# Sequence changes in a minibinder against a DUF4143 domain-containing protein

The target is a bacterial DUF4143 domain-containing protein, possibly one domain of it. The binder is a 94-residue minibinder.

Target sequence: MVDQVIRILGARNEECFFWSTHAGAELDLLVIRGDHRIGFEIKRTTSPAITPSMRISLSDLNLKSIDVIHAGDKTFQLSEKIRAVALPNLLTDLKKLPKF
Starting binder sequence: SNIVLNMLVGGLTGEIVIDYDEGITLTFSLPPDLAGKKERIRELVRRLRRDRVVDRVDVDGDRLIIRLKPTSSPEEGFRNLARIARLINRIINQ

The predicted pose of the binder on its target:
Amino acid sequence: MVDQVIRILGARNEECFFWSTHAGAELDLLVIRGDHRIGFEIKRTTSPAITPSMRISLSDLNLKSIDVIHAGDKTFQLSEKIRAVALPNLLTDLKKLPKF
Amino acid sequence: SNIVLNMLVGGLTGEIVIDYDEGITLTFSLPPDLAGKKERIRELVRRLRRDRVVDRVDVDGDRLIIRLKPTSSPEEGFRNLARIARLINRIINQ
């Protein structure tokens, strides 16, 4: 799944990271391109929700946004910076990274 | 608090510790026998030691440790990290 996200984004390997803390907060994929940092989380749930890890990573990494890729069928905003992206709609709703 | 990233660059597994006060340290595990990449690792070390954003480079047995110079902002730190990751990938996979 992470590999599919990377391919759709057009991200290079050196732009992709896995983030974690000693306290157990995790982010499946962090993409750094230019001054932008974007997080991605993959969930098997059909009812994604904002997690403590998402709140911590937004703050600690000063992320531009987080996309939560989920097994449901709808793409919608969970908050100002956190979007739930339906897995069936990845090609439509997930866009290539802008060039810098 | 410290931020810890994990990455795989050029076939090297690494941990990156970001300390806002002390800067960024990248620590890569070196495989046994360097997986046939001994000359590329030597070239990488030489290139890193000349890089303007790198403070020091140490090879400590089975680890490659790269300390970046402190920066005035987190954004500059992330830009420097991205550039160093690109260099590592380029040299190791050339």
């Amino acid at each position: 799944m992470v590999d599919q996200v990377i391919r759709i984004l057009g991200a290079r390997n050196e732009e992709c990271f896995f983030w974690s803390t000693h306290a157990g907060a995790e982010l499946d994929l962090l993409v750094i391109r230019g001054d932008h940092r974007i997080g991605f989380e993959i969930k098997r749930t059909t009812s994604p929700a904002i997690t403590p890890s998402m709140r911590i990573s937004l703050s600690d990494l000063n992320l531009k946004s987080i996309d939560v890729i989920h097994a449901g069928d709808k793409t919608f905003q969970l908050s100002e910076k956190i979007r739930a992206v339906a897995l069936p709609n990845l090609l439509t709703d997930l866009k290539k990274l802008p060039k810098f | 608090s410290n931020i810890v990233l994990n990455m795989l660059v050029g076939g090297l597994t690494g941990e990156i510790v970001i300390d806002y006060d002390e800067g960024i340290t990248l620590t890569f595990s070196l495989p046994p026998d360097l997986a046939g990449k001994k000359e590329r690792i030597r070239e990488l070390v030489r290139r890193l030691r000349r890089d303007r954003v790198v403070d020091r480079v140490d090879v400590d047995g089975d680890r490659l440790i790269i300390r970046l110079k402190p920066t005035s902002s987190p954004e500059e730190g992330f830009r420097n990290l991205a550039r160093i990751a690109r260099l590592i990938n380029r040299i190791i996979n050339q």

All structures and outcomes here are computed, not measured, and experiments could give different answers about binding.

The target site combines a strand surface (C16 to S20, L30, I32, R37) with helix residues N13, E14, E15, D60 and L61 and loop residues D35 and N62. It is greasy in the middle, around F17, W19 and I32, and charged at its edges. In the starting model, binder strand 1 runs beside the target's strand, with backbone hydrogen bonds from V4 to S20 and from N6 to F18. Binder helix 2 lays F78 against I32 and R37 and L81 against F17, while N89 hydrogen-bonds to E14. Each variant below is compared with the baseline, the best design so far.

Variant 1. The changes are N to D at position 6, in strand 1, and R to K at position 42, in helix 1. Together they are expected to hurt binding, and the baseline stays. In the baseline, N6 pairs through its backbone with target F18 and its side chain rests on that residue; R42 has no steady target contact. The variant's pose is too uncertain to read new contacts. One possible reason is the negative charge that aspartate brings to the aromatic F18, though the pair is not separated.

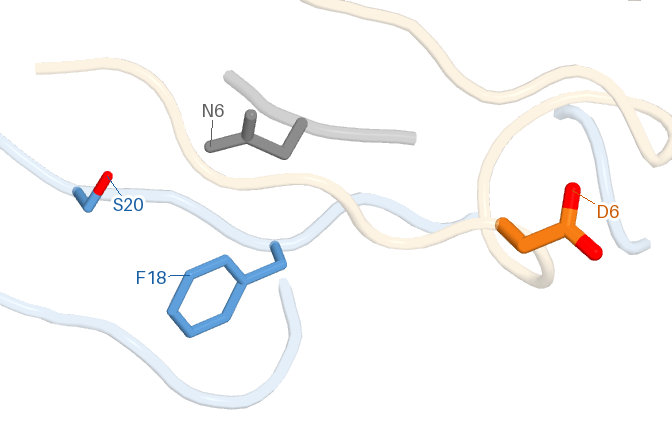
Close-up of N to D at position 6, laid onto the earlier design's pose, with the old side chain in gray, the new one in orange and target residues F18 and S20 in blue. In every panel, a dashed line is a polar contact in that particular model; the text goes by what most predictions agree on, which may be fewer bonds.

Variant 2. Here N becomes V at position 6 and A becomes R at position 85, in helix 2. The variant ranks lower, so the baseline is unchanged. Binder A85 is a small residue resting against target E14. Arginine could in principle attract that acid, but it is also far bulkier than alanine, which may be the trouble. The model gives no dependable placement for either new side chain, and the two effects cannot be told apart.

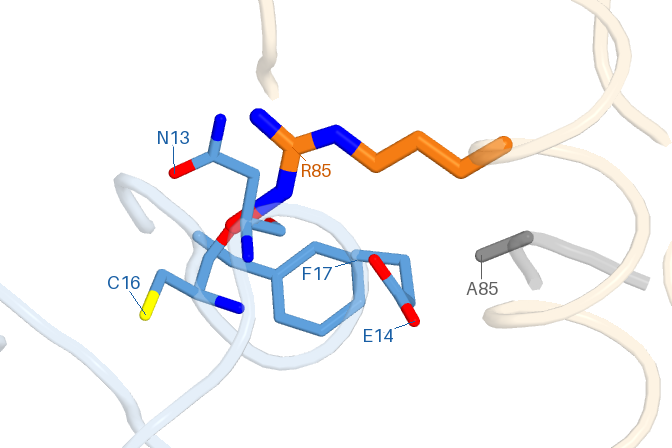
Close-up of A to R at position 85, with target residues N13, E14, C16 and F17.

Variant 3. The single change is V to L at position 9, in strand 1. The modelled interaction gets stronger, and L9 is carried forward. V9 has no steady contact with the target, whereas L9 reaches N13 and E14, and neighbouring M7 now also touches E14. The longer side chain probably covers target surface that valine leaves open.

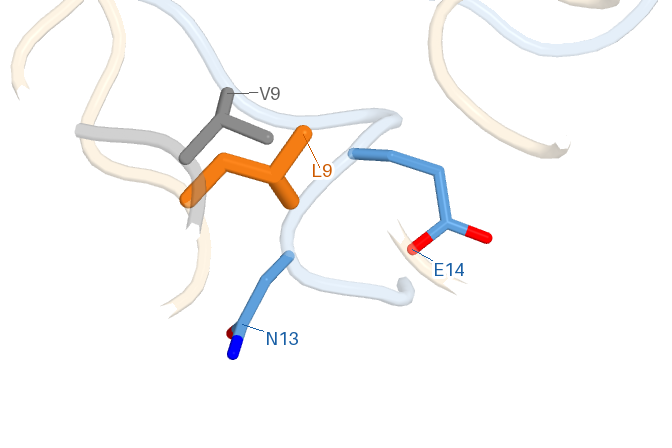
Close-up of V to L at position 9, with target residues N13 and E14.

Variant 4. Two changes come together: L to A at position 9 and N to D at position 89, in helix 2. They are predicted to weaken binding, and the baseline keeps L9 and N89. Both baseline residues meet target E14, L9 by packing and N89 by a hydrogen bond as well as packing. Alanine is shorter, and aspartate would set a negative charge near another; either could plausibly cost binding. The variant's own contacts cannot be read reliably.

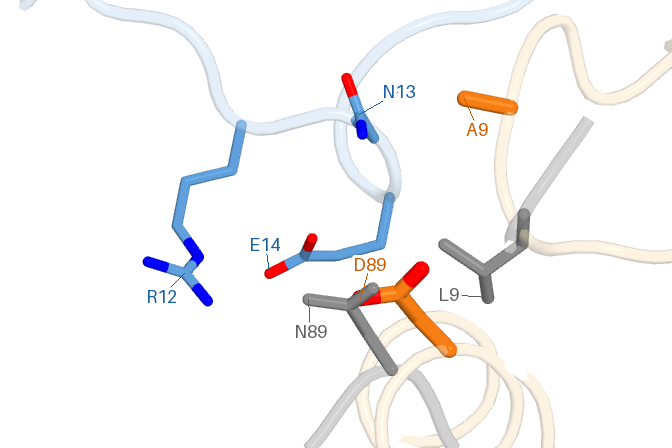
Close-up of L to A at position 9 and N to D at position 89, with target residues R12, N13 and E14.

Variant 5. F changes to L at position 78, in helix 2. This is predicted to destabilize the complex, and F78 stays. The phenylalanine lies on target I32 and R37, one greasy and one charged. Leucine is still hydrophobic but smaller and not aromatic, so it probably covers this pair less well. No trustworthy pose shows where it goes.

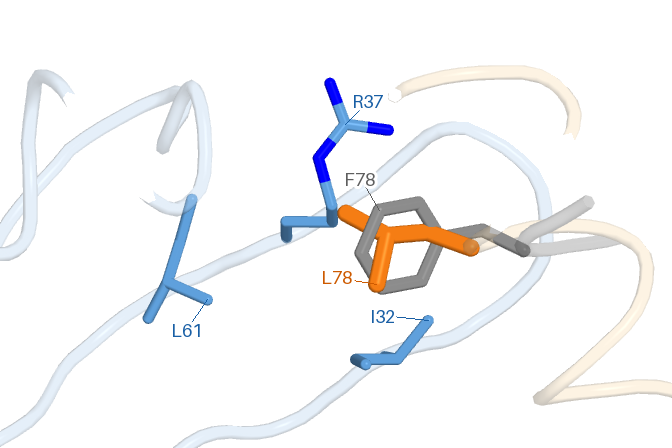
Close-up of F to L at position 78, with target residues I32, R37 and L61.

Variant 6. Strand 1 takes two neighbouring changes, V to T at position 4 and L to Y at position 5. The modelled interaction gets weaker, and neither change is kept. V4 only grazes target W19 and S20, while L5 sits among F17, W19 and L30. Tyrosine is larger than leucine and brings a polar hydroxyl into that greasy pocket, a plausible cost. The pose is uncertain, however, and threonine's share is unknown.

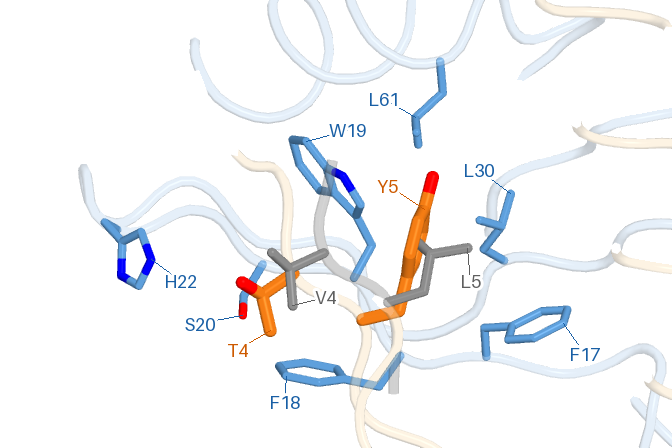
Close-up of L to Y at position 5 and V to T at position 4, with target residues F17, F18, W19, S20, H22, L30 and L61.

Variant 7. L alone changes to F at position 5. It is expected to hurt binding, and L5 remains in the baseline. Phenylalanine has no hydroxyl, so polarity cannot be the explanation here. Its bulk may be: leucine already fills the space between F17, W19 and L30, and a larger ring may not fit. The new contacts are not resolved with confidence.

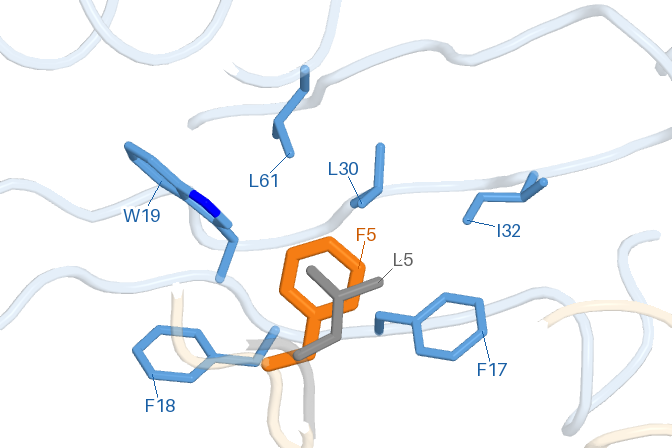
Close-up of L to F at position 5, with target residues F17, F18, W19, L30, I32 and L61.

Variant 8. V to T at position 4 is tried with A to M at position 82, in helix 2. The pair is predicted to strengthen binding, and both changes join the baseline. T4 makes only slight contact with F18, W19 and S20, much as valine did. A82 had no steady contact, but M82 reaches target E15, F17 and I32, while A85 loses its contact with E14. The new hydrophobic contact is the likelier source of the gain, though the pair is not separated.

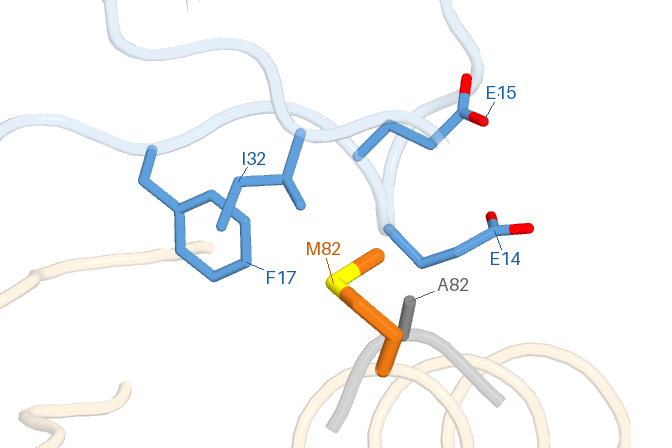
Close-up of A to M at position 82, with target residues E14, E15, F17 and I32.

Variant 9. F changes to Y at position 78. This variant ranks higher, and Y78 enters the baseline. The ring stays on target I32 and R37, so the listed contacts do not account for the gain. Tyrosine differs only by its hydroxyl, which may suit the polar surroundings of R37.

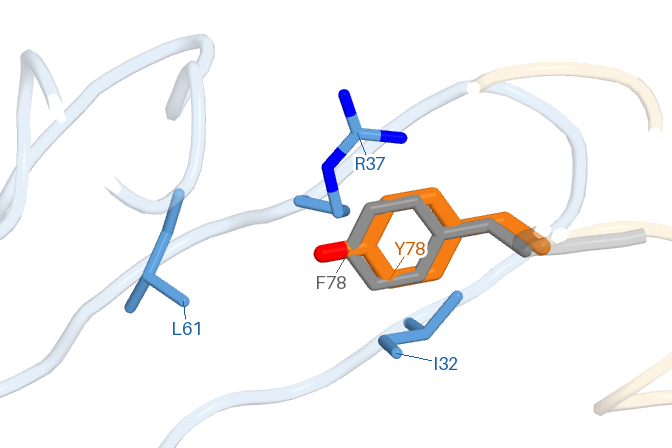
Close-up of F to Y at position 78, with target residues I32, R37 and L61.

Variant 10. Near the start of helix 2, P becomes E at position 74 and G becomes A at position 77. Together they are predicted to stabilize the complex, and both are carried forward. E74 forms a salt bridge with target R37, but E75 gives up its own bridge to R37 and R79 loses one with D35. The charge contacts are therefore traded rather than simply added. A77 does not touch the target; since proline and glycine both tend to disfavor helices, a steadier helix may contribute.

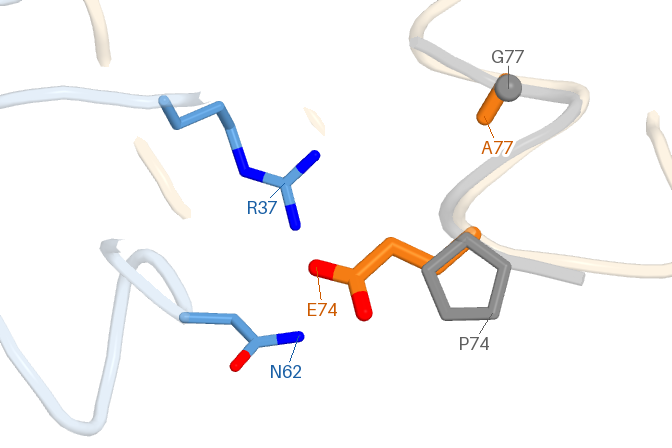
Close-up of P to E at position 74 and G to A at position 77, with target residues R37 and N62.

Variant 11. The changes are A to P at position 35, in a loop, and Y to F at position 78. The modelled interaction gets much weaker, and both are dropped. F78 still covers I32 and R37, and position 35 does not touch the target in either model. The visible shift is in strand 1, where L8 takes up contacts with C16 and F17 while M7 loses E14 and F17. Proline's rigidity might disturb the fold from a distance, but this pair cannot show it.

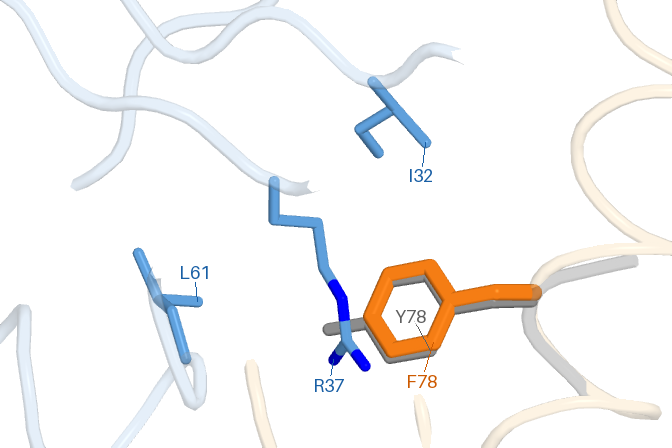
Close-up of Y to F at position 78, with target residues I32, R37 and L61.

Variant 12. Two methionines change: M to I at position 7 and M to Q at position 82. The variant is predicted to weaken binding, and the baseline keeps both methionines. I7 holds F17 but loses E14. Q82 touches E14 and hydrogen-bonds to the backbone of I32, giving up the packing on E15, F17 and I32. R86 gains a salt bridge with E14, yet Y78 loses R37 and L9 loses E14. Polar gains seem not to repay the lost packing, with the two changes unseparated.

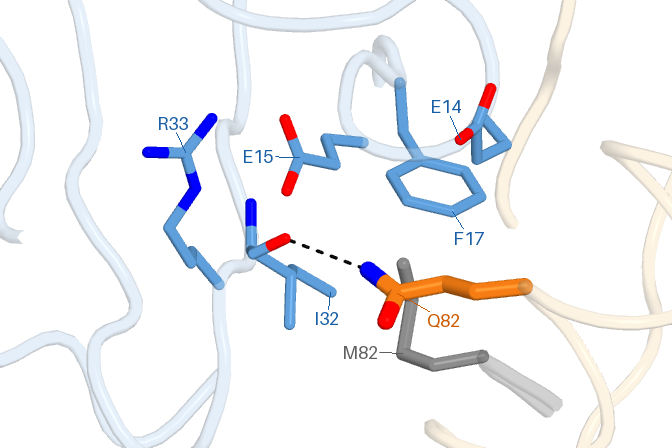
Close-up of M to Q at position 82, with target residues E14, E15, F17, I32 and R33.

Variant 13. M changes to Y at position 82, alone. It is expected to hurt binding badly, and M82 stays. Y82 only brushes E14, losing E15, F17 and I32. Contacts also vanish elsewhere: I3 with L61, I16 with F17 and N89 with E14. The bulky, rigid ring probably fits poorly where flexible methionine did.

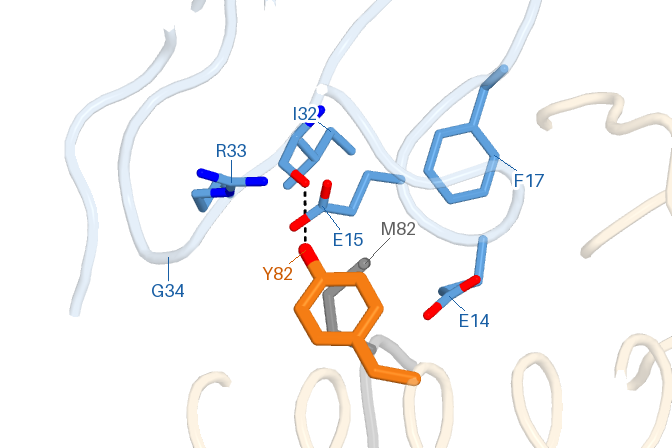
Close-up of M to Y at position 82, with target residues E14, E15, F17, I32, R33 and G34.

Variant 14. M to L at position 7 comes with K to L at binder position 37, in helix 1. The pair ranks far lower, leaving the baseline as it was. L7 keeps F17 but loses E14, perhaps because leucine is shorter than methionine. Binder residue 37 has no steady target contact before or after, so its part in the result is unclear.

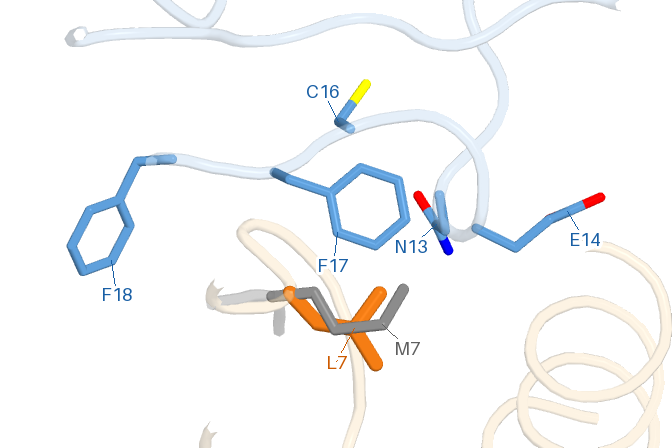
Close-up of M to L at position 7, with target residues N13, E14, C16, F17 and F18.

Variant 15. Y changes to F at position 78, with nothing else altered. This is predicted to destabilize the complex, and Y78 stays. Both rings cover I32 and R37, so the contacts again do not explain the difference. Loss of the polar hydroxyl is the only chemical change, and the likely place to look.

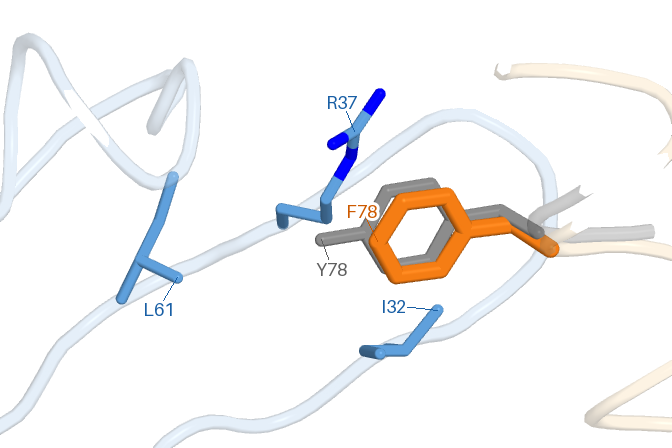
Close-up of Y to F at position 78, with target residues I32, R37 and L61.

Variant 16. M becomes A at position 7 and I becomes V at position 16, in strand 2. Predicted binding is much weaker, and neither change is kept. A7 still meets F17 but not E14, V16 only skims F17, and L9 loses N13. Two smaller side chains probably leave the surface around F17 less well covered, though their shares are unknown.

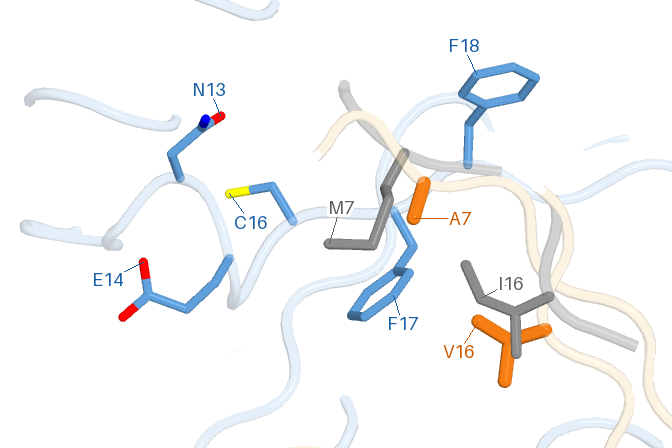
Close-up of M to A at position 7 and I to V at position 16, with target residues N13, E14, C16, F17 and F18.

Variant 17. M to L at position 7 is paired with I to V at position 91, in helix 2. The pair is predicted to weaken binding greatly, so the baseline stands. Again L7 keeps F17 and loses E14, while residue 91 has no steady target contact in either form. The shorter side chain at position 7 is a reasonable suspect, but it is not tested alone.

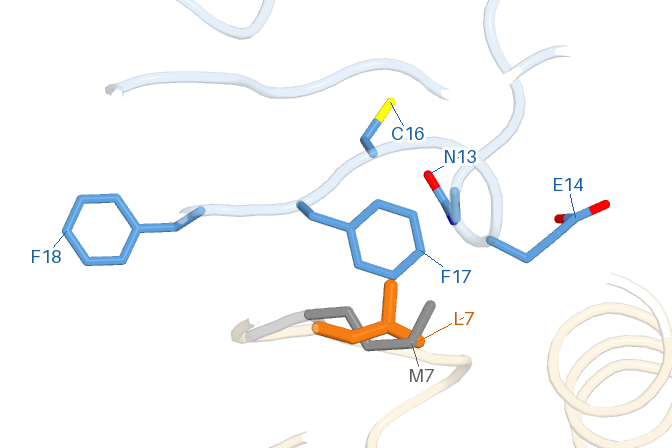
Close-up of M to L at position 7, with target residues N13, E14, C16, F17 and F18.

The best design overall is the baseline left after variant 17. It carries T4, L9, E74, A77, Y78 and M82, and is predicted to bind much more strongly than the start, with a confidently modelled interface.

Final binder sequence: SNITLNMLLGGLTGEIVIDYDEGITLTFSLPPDLAGKKERIRELVRRLRRDRVVDRVDVDGDRLIIRLKPTSSEEEAYRNLMRIARLINRIINQ

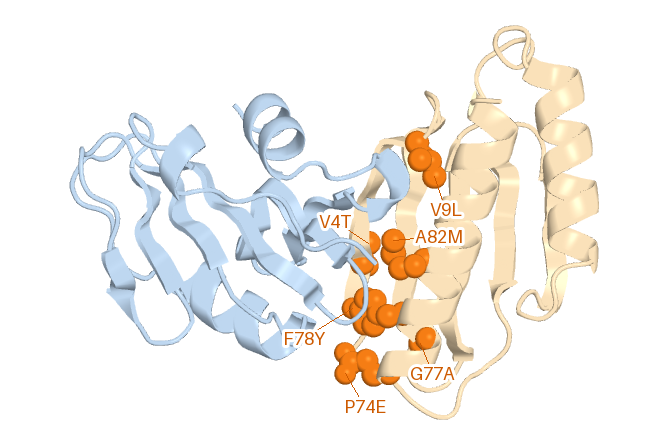
The whole final complex, with the target in pale blue, the binder in pale orange and the side chains that differ from the start as orange spheres.

What this target wants from a binder, as far as the predictions go, is close hydrophobic cover with polar groups at the rim. In strand 1, they favor leucine at position 5, against F17, W19 and L30; the larger phenylalanine does worse alone, as does tyrosine beside a second change. Leucine at position 9 beats valine by reaching N13 and E14. Methionine at position 7 spans E14 and F17, and isoleucine, leucine and alanine all accompany losses, always with a partner change.

In helix 2, position 78 favors an aromatic ring with a hydroxyl over I32 and R37: tyrosine beats phenylalanine, which beats leucine. Position 82 favors flexible, greasy methionine; tyrosine there is strongly disfavored, and glutamine does worse in a pair. Glutamate at position 74 can meet R37, though its gain came together with alanine at 77.

Other lessons are looser. Asparagine at positions 6 and 89, alanine at 85 and isoleucine at 16 appear worth keeping, but their replacements were tried only in pairs. Threonine at position 4 appears in both a weaker and a stronger pair, so its own effect is open. The predictions advise against oversized rings at positions 5 and 82, and suggest caution with shorter side chains at 7 and 9 and with an added acid facing E14.